# Shaping a minibinder against a BlaI/MecI/CopY family regulator

The surface covered by the binder ran across helices of the target and onto a neighbouring pair of strands joined by a short loop. It offered exposed hydrophobic side chains, polar groups at the start of a helix, and a rim rich in positive charge. The target was a BlaI/MecI/CopY family transcriptional regulator from Actinomycetota, and the binder was a helical miniprotein of 74 residues.

Target sequence: MPILGDLEHAVMDVLWARPAPTPVRDVHEELAQGREIAYTTVMTVLDRLAKKGVVARELDGRAWLYRPARSRLDLYVATITDALEGLTEEERAEVLGRVAAASPVV

Starting binder sequence: SEIDRLFERQFNQLMDYIDENFGDSPSDIRKSERWKHDLEVQNLFLAIEETESMEEAVAMFARIKQIFEEIRAQ

Backbone model:
């Protein structure tokens, strides 16, 4: 699973916070409260996330509705698993142990 | 329905066109012709959602593609 860019992550945060499949205009409206962002940019980001299998979409009449296909934790697990590819089981355990012991703030 | 299948096909074709020709660069939208047309494109997609006319839907998808073709020609 490739690492999500900043905008892709912001889109996913909107979707993870919502209980129901969400149309593009609602995602754009939410993001536009905190940043200048084009509608077509939100649309293409959602399309790319759907192609990657990170979101699922369904057609409601002639509007696409989007929802997460992966939980936040599932994405983190997949990303970490990919980053640790090629390590031995002992090396993976060591890296994960160090991550768990690390503090984001001192 | 027939218009719903047309919508899905046309939408997917348009997204593939945009992805193939505008690539991975959403980063500085304000410097692009894409930003100048954003409200028109948004309004066209909203109109497509409401129309019951296949002819209108086809024309609106064609206009959106034309806009992106004009942006690409810059």
């Amino acid at each position: 699973m490739p690492i999500l860019g900043d905008l892709e992550h912001a889109v996913m945060d909107v979707l993870w916070a919502r209980p129901a499949p969400t149309p593009v205009r609602d995602v754009h409206e939410e993001l536009a409260q905190g940043r200048e962002i084009a509608y077509t940019t939100v649309m293409t980001v959602l399309d790319r996330l759907a192609k990657k299998g990170v979101v699922a979409r369904e057609l409601d009449g002639r509007a696409w509705l989007y929802r997460p296909a992966r939980s936040r934790l599932d994405l983190y697990v997949a990303t970490i698993t990919d980053a640790l590819e090629g390590l031995t089981e002992e090396e993976r355990a060591e890296v994960l142990g160090r991550v768990a012991a690390a503090s984001p703030v001192v | 329905s027939e218009i719903d299948r047309l919508f899905e096909r046309q939408f997917n074709q348009l997204m593939d066109y945009i992805d193939e020709n505008f690539g991975d660069s959403p980063s500085d939208i304000r410097k692009s012709e894409r930003w100048k047309h954003d409200l028109e494109v948004q309004n066209l997609f909203l109109a497509i959602e409401e129309t019951e006319s296949m002819e209108e839907a086809v024309a609106m998808f064609a206009r959106i593609k034309q806009i992106f073709e004009e942006i690409r020609a810059q």

Every structure and outcome here was predicted by computer, and none was measured at the bench.

At the start, the binder's first helix lay across target Met43, Leu59 and Trp64, while its second ran past target Tyr39 and Thr40 toward Arg25 and Arg62. Each round made two swaps in the best binder design so far, so each outcome belonged to the pair.

## Round 1: Trp35→Lys and Glu49→Asp

Trp35→Lys with Glu49→Asp was likely a setback, and the starting design stayed. In the second helix, Trp35 had rested on target Ile37 and Ala38, whereas lysine found no lasting partner. Glu49 had formed a salt bridge with target Arg25 and a backbone hydrogen bond to target Arg62, but the shorter aspartate only grazed Arg62. Either loss could have mattered.

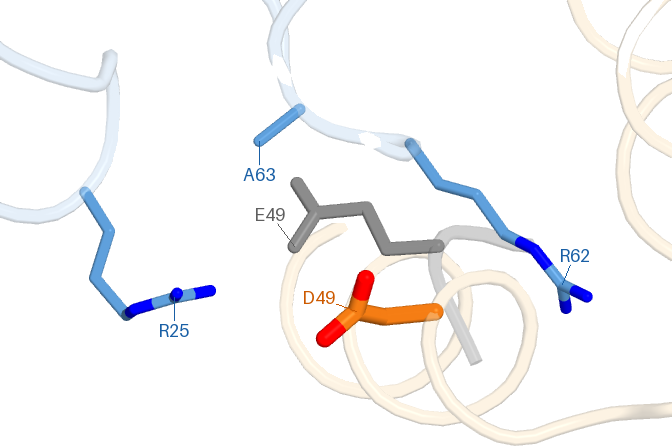
Glu49→Asp beside target Arg25, Arg62 and Ala63, with the old side chain gray, the new one orange and the target's residues blue. Each close-up shows one of several predicted models, with close polar atoms joined by dashes; the description keeps to bonds found in a majority of the models.

## Round 2: Phe7→Gln and Ile48→Gln

The binder bearing Phe7→Gln and Ile48→Gln was predicted to stick far worse than the best design so far. Phe7, in the first helix, had nestled against target Leu59, Arg62 and Trp64, while Ile48, in the second, had hydrogen-bonded to Arg62 through its backbone. The variant could not be placed reliably. Polar glutamines may have covered the hydrophobic patch poorly or unsettled the binder's fold.

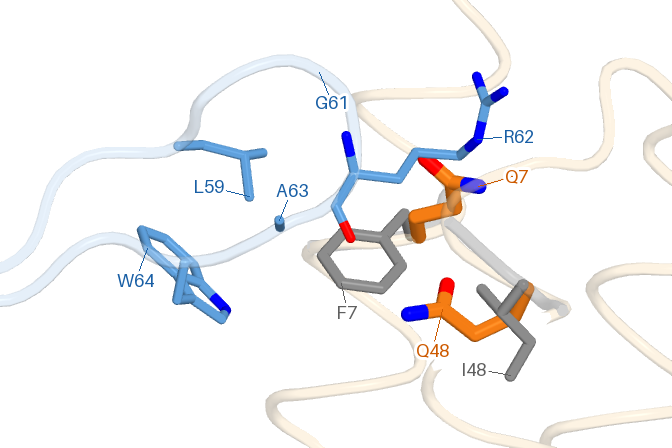
Phe7→Gln and Ile48→Gln laid onto the earlier pose, near target Leu59, Arg62 and Trp64.

## Round 3: Phe45→Val and Glu52→Leu

The binder with Phe45→Val and Glu52→Leu was expected to bind far less avidly than the best design so far. Phe45 had reached from the second helix to target Met43, while loop residue Glu52 had only brushed target Arg62. No convincing complex emerged, perhaps because valine is shorter than phenylalanine and less suited to a helix.

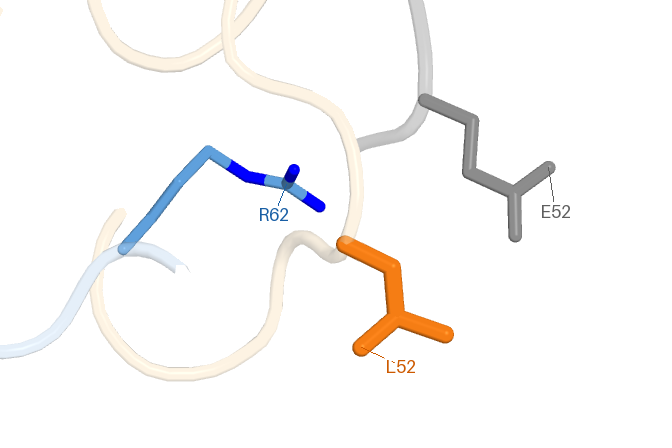
Glu52→Leu laid onto the earlier pose, beside target Arg62.

## Round 4: Phe7→Leu and Arg30→Phe

Judged against the best design so far, Phe7→Leu with Arg30→Phe conferred no real change in predicted binding and was not kept. Leu7 still met target Leu59, Arg62 and Trp64, suggesting that an aromatic ring was dispensable there. Loop position 30 traded a salt bridge with target Glu36 for packing against target Ala38 and Thr40.

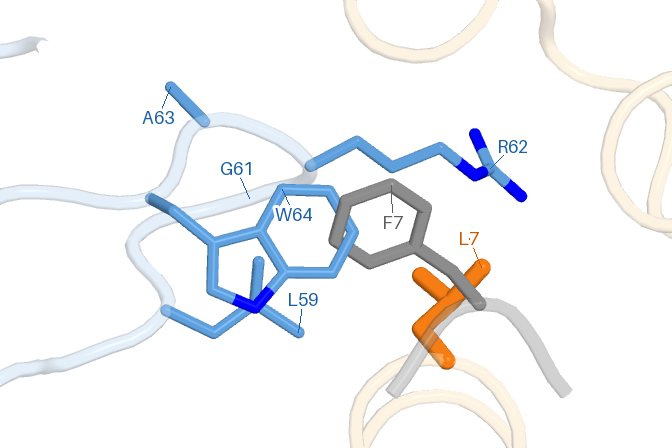
Phe7→Leu among target Leu59, Arg62 and Trp64.

## Round 5: Trp35→Phe and Asp38→Asn

Put simply, Trp35→Phe and Asp38→Asn made the modelled binder stick far less tightly. Asp38, a turn from Trp35 in the second helix, had hydrogen-bonded to the backbone of target Tyr39 and Thr40 and to the Thr40 side chain. A carboxylate suits the exposed amide groups where a helix begins, so losing that charge may explain why the variant had no dependable placement.

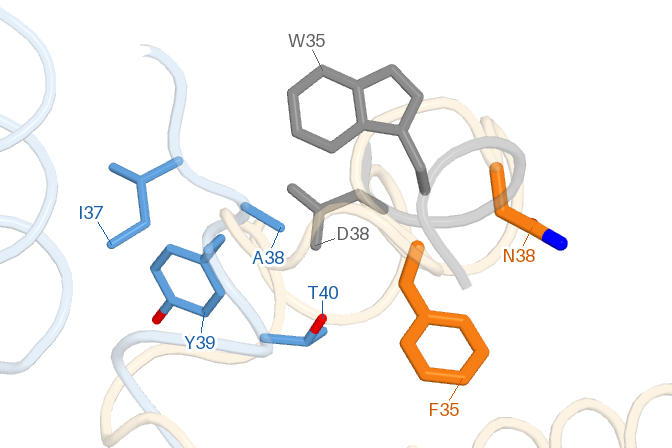
Asp38→Asn and Trp35→Phe laid onto the earlier pose, near target Ile37, Ala38, Tyr39 and Thr40.

## Round 6: Asp28→Ala and Arg30→Lys

Asp28→Ala with Arg30→Lys was likely a step backward. Loop position 28 had no steady target contact before or after, and Lys30 failed to keep the salt bridge to target Glu36. Since round 4 had tolerated losing that bridge, other changes may have mattered more, including the broken pairing of binder Asp19 with target Arg48.

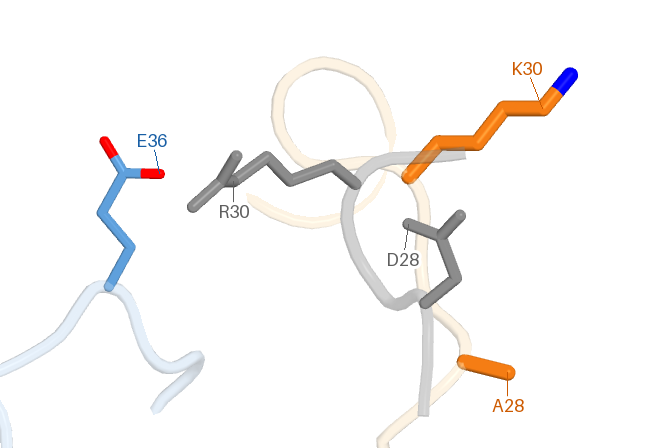
Arg30→Lys and Asp28→Ala, shown with target Glu36.

## Round 7: Met15→Lys and Trp35→Ile

The binder bearing Met15→Lys and Trp35→Ile was computed to stick far worse than the best design so far. Met15, in the first helix, had lain against target Met43 and Asp47. Lysine might have paired with that aspartate, yet no trustworthy complex appeared. Burying a charge beside Met43 was one plausible cost, and removing the broad Trp35 ring another.

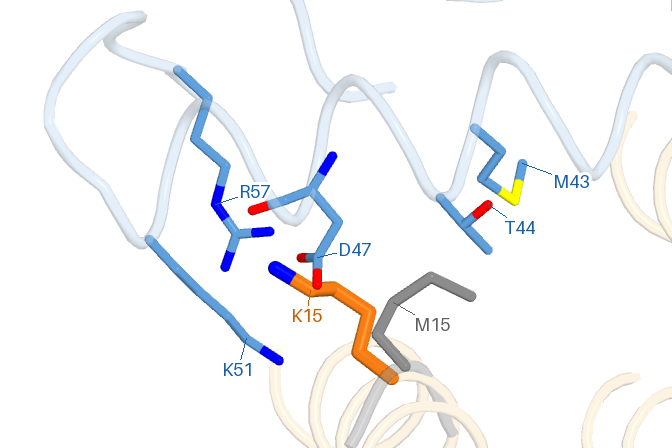
Met15→Lys laid onto the earlier pose, near target Met43, Thr44 and Asp47.

## Round 8: Phe11→Leu and Ile29→Lys

With Phe11→Leu and Ile29→Lys, the binder was expected to bind much less avidly than the best design so far. Phe11 had spanned target Met43 and Trp64 from the first helix, and loop residue Ile29 had touched target Ala38. The variant's position was uncertain, but a smaller side chain and a new charge could each have weakened nonpolar packing.

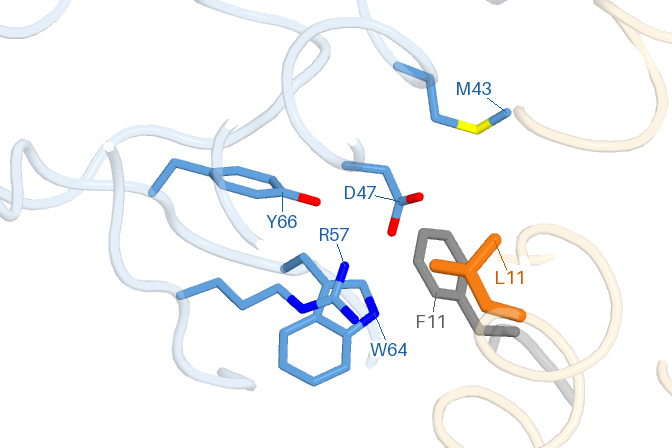
Phe11→Leu near target Met43, Arg57 and Trp64.

## Round 9: Phe7→Leu and Asp38→Lys

Against the best design so far, Phe7→Leu with Asp38→Lys conferred greatly diminished binding in the prediction. No reliable arrangement was found. Because Leu7 had been tolerated in round 4, suspicion fell on Lys38, whose positive amine could not accept hydrogen bonds from the backbone of target Tyr39 and Thr40.

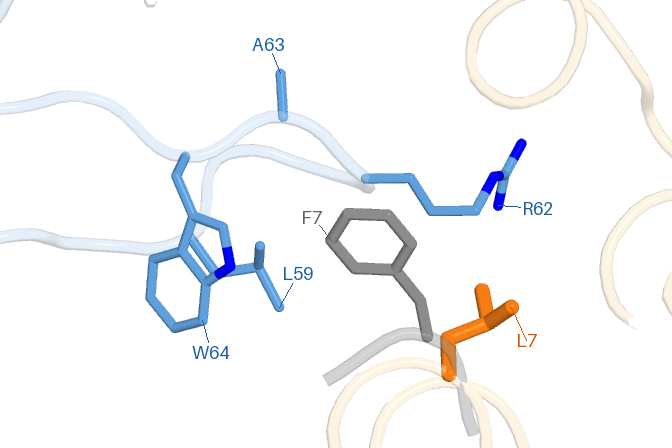
Phe7→Leu laid onto the earlier pose, beside target Leu59, Arg62 and Trp64.

## Round 10: Asp24→Tyr and Asp38→Trp

In short, Asp24→Tyr and Asp38→Trp made the modelled binder stick less tightly. Trp38 leaned on target Thr40 but lost the aspartate's hydrogen bonds. In the loop, Asp24 had only skimmed target Arg48, whereas Tyr24 lay against target Leu7, Thr41, Val45 and Arg48. That added packing may have cushioned the loss.

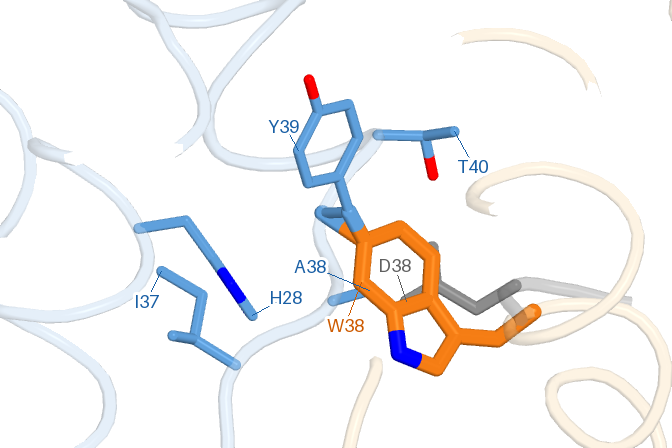
Asp38→Trp beside target Ala38, Tyr39 and Thr40.

## Round 11: Arg34→Gly and Lys36→Leu

Arg34→Gly with Lys36→Leu was likely an improvement, and both swaps were carried forward. Arg34 had hydrogen-bonded to target Thr40, yet neither new residue in the second helix kept steady contact with the target. Elsewhere, binder Phe11 gained target Arg57 and binder Met15 gained target Thr44, while some contacts with target Arg62 lapsed. These shifts did not clearly explain the gain.

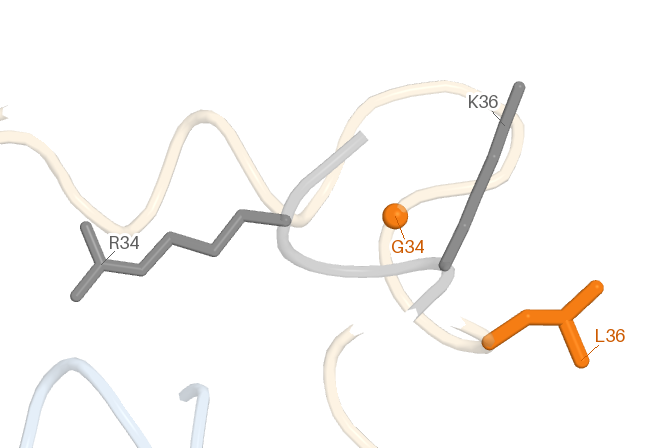
Arg34→Gly and Lys36→Leu, with the old binder laid onto the new pose and no target residue near enough to draw.

## Round 12: Asn12→Tyr and Asp19→Glu

The binder bearing Asn12→Tyr and Asp19→Glu was predicted to stick far worse than the new best design. In the first helix, position 12 exchanged a hydrogen bond to target Arg57 for contact with target Trp64. Glu19 kept the salt bridge to target Arg48 and added one to target Lys51. The bulky tyrosine may have disturbed the fit, since binder Phe11 and Met15 lost their newly gained contacts.

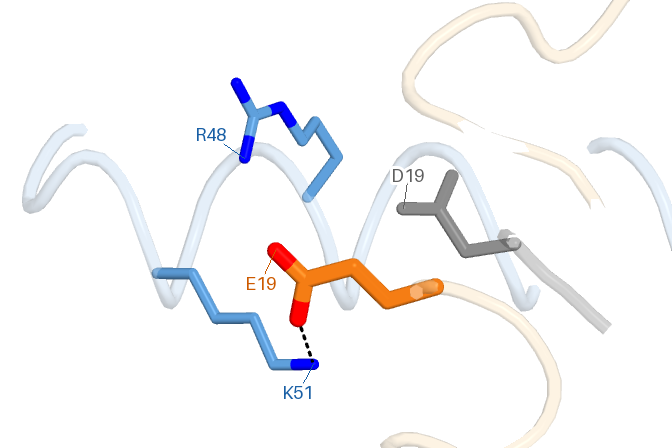
Asp19→Glu beside target Arg48 and Lys51.

## Round 13: Ser27→Asp and Glu49→Asp

The binder with Ser27→Asp and Glu49→Asp was expected to bind far less avidly than the best design so far. Loop residue Ser27 had scarcely met target Thr41, whereas Glu49 had paired with target Arg25. The variant had no credible placement. As in round 1, aspartate may have been too short for that salt bridge, though neither round tested it alone.

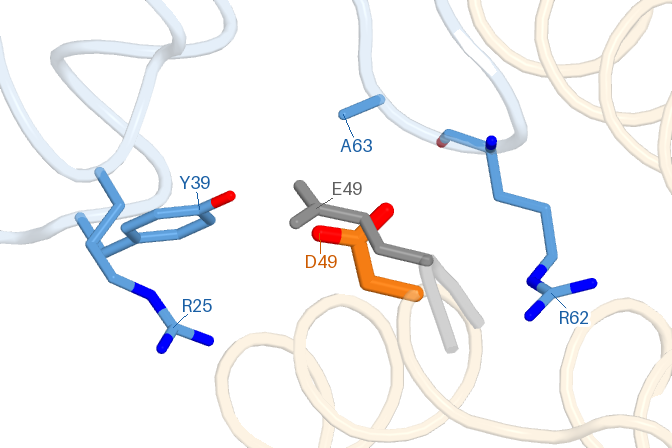
Glu49→Asp near target Arg25, Tyr39 and Arg62.

## Round 14: Asp38→Met and Ile48→Gln

Judged against the best design so far, Asp38→Met with Ile48→Gln conferred sharply reduced predicted binding. The complex could not be modelled with confidence. Methionine lacked the carboxylate that had engaged target Tyr39 and Thr40, a likely cost. Ile48 had only grazed target Arg62, but glutamine there had also accompanied the large drop in round 2.

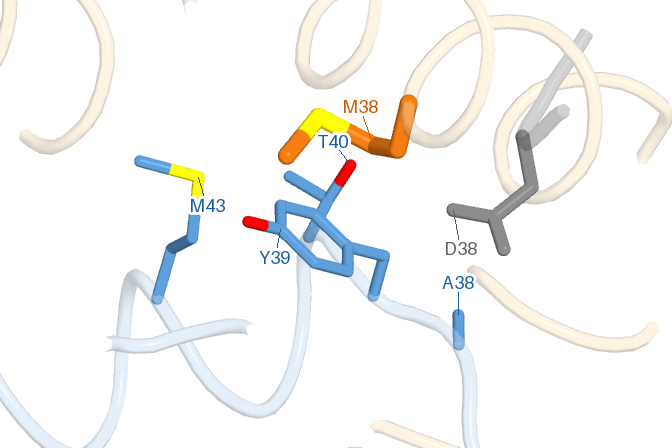
Asp38→Met laid onto the earlier pose, near target Ala38, Tyr39 and Thr40.

## Round 15: Asp24→Gln and Gln42→Val

Put simply, Asp24→Gln and Gln42→Val left the modelled binder sticking about as before, and neither was kept. Position 24 exchanged its salt bridge with target Arg48 for a backbone hydrogen bond to the same residue. In the second helix, Val42 rested on target Tyr39 as glutamine had, so both partners remained engaged.

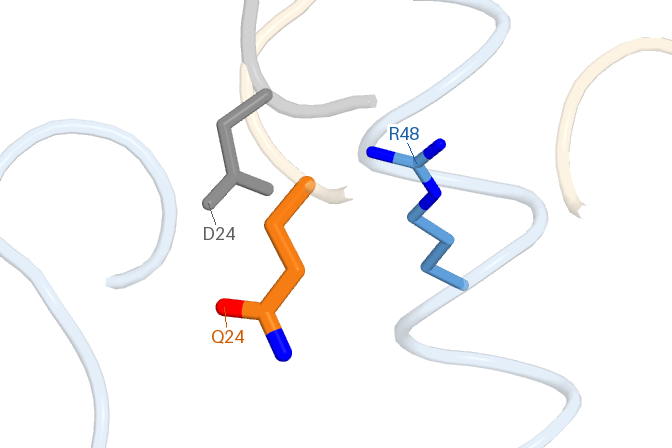
Asp24→Gln beside target Arg48.

## Round 16: Arg30→Thr and Gln42→Leu

Arg30→Thr with Gln42→Leu was likely a wash and was not carried forward. Arg30 by now hardly reached target Glu36, so little was apparently lost when Thr30 settled against target Ala38. Leu42 preserved the contact with target Tyr39, again suggesting that various side chains could cover this ring.

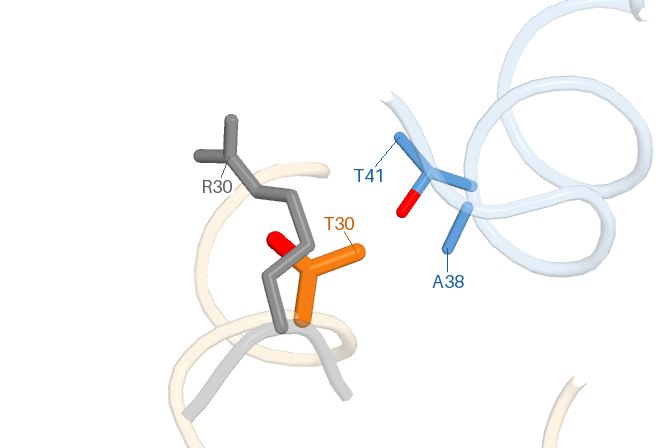
Arg30→Thr near target Ala38 and Thr41, with the old binder laid onto the new pose.

## Round 17: Asp4→Leu and Glu52→Met

The binder bearing Asp4→Leu and Glu52→Met was computed to stick much worse than the best design so far. Asp4, early in the first helix, had touched target Leu59 and formed a salt bridge with target Arg62, which binder Glu52 also brushed. Removing both negative charges near that arginine may explain why no convincing complex was found.

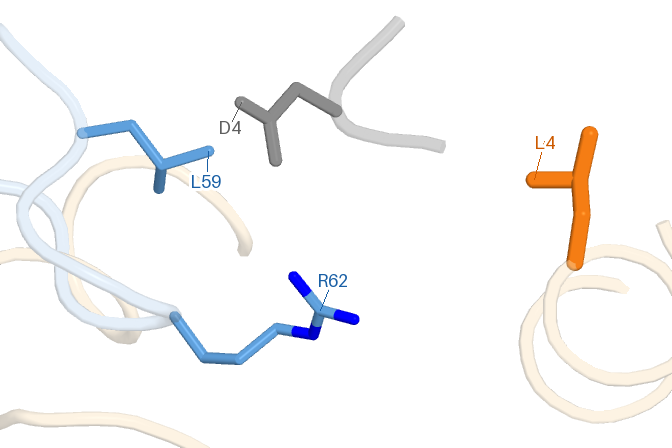
Asp4→Leu laid onto the earlier pose, beside target Leu59 and Arg62.

## Round 18: Phe11→Met and Leu46→Phe

With Phe11→Met and Leu46→Phe, the binder was expected to bind far less avidly than the best design so far. Phe11 had contacted target Met43, Arg57 and Trp64, but Met11 retained only Trp64. Phe46, in the second helix, met target Arg25 as leucine had. Together with round 8, this suggested that position 11 needed its broad, rigid ring.

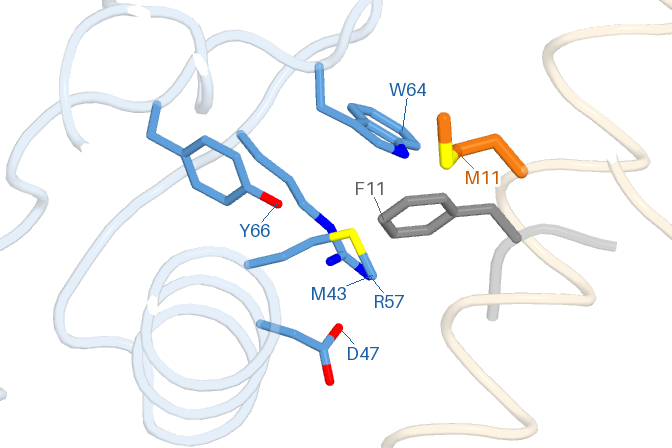
Phe11→Met among target Met43, Arg57 and Trp64.

## Round 19: Glu8→Pro and Ala47→Gly

Judged against the best design so far, Glu8→Pro with Ala47→Gly conferred improved predicted binding, and both were kept. In the first helix, Glu8 had touched target Trp64, whereas Pro8 also reached target Leu59. Its compact nonpolar ring may have suited that patch, despite proline's tendency to disturb helices. Binder Phe7 gained contact with target Ala63 and Trp64, although the contacts gained in round 11 lapsed. Position 47, in the second helix, had no steady target partner before or after, but an indirect contribution remained possible.

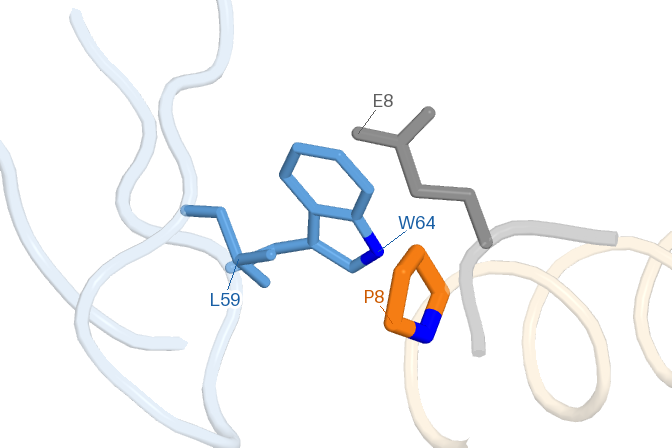
Glu8→Pro beside target Leu59 and Trp64.

## What this target wanted from a binder

The best design overall carried Glu8→Pro, Arg34→Gly, Lys36→Leu and Ala47→Gly. It was predicted to bind far better than the starting design, through a confidently modelled interface.

Final binder sequence: SEIDRLFPRQFNQLMDYIDENFGDSPSDIRKSEGWLHDLEVQNLFLGIEETESMEEAVAMFARIKQIFEEIRAQ

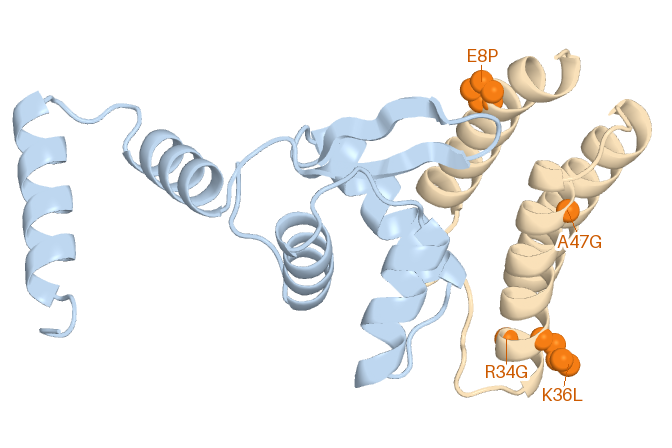
The whole final complex, with the target pale blue, the binder pale orange and the side chains that differ from the start as orange spheres.

The predictions favored a hydrophobic centre, with binder Phe7 and Pro8 over target Leu59 and Trp64, and binder Phe11, Met15 and Phe45 around target Met43. Leucine appeared acceptable at position 7, whereas position 11 did best as phenylalanine.

Around that centre, they favored well-placed polar groups. The strongest case was binder Asp38 at target Tyr39 and Thr40, since every pair that replaced it fared worse. Binder Asp4 paired with target Arg62, binder Glu49 with target Arg25, and binder Asp16 and Asp19 with the target's Arg48 and Lys51 patch, while binder Asn12 hydrogen-bonded to target Arg57. Binder positions 24, 30 and 42 accepted some variation.

Because swaps came in pairs, lessons about single positions remained inferences. Within that limit, the predictions favored keeping polar or charged side chains out of the hydrophobic centre, and avoiding smaller residues at 11 and 45, a shorter acid at 49, or loss of the negative charge at 4 and 38.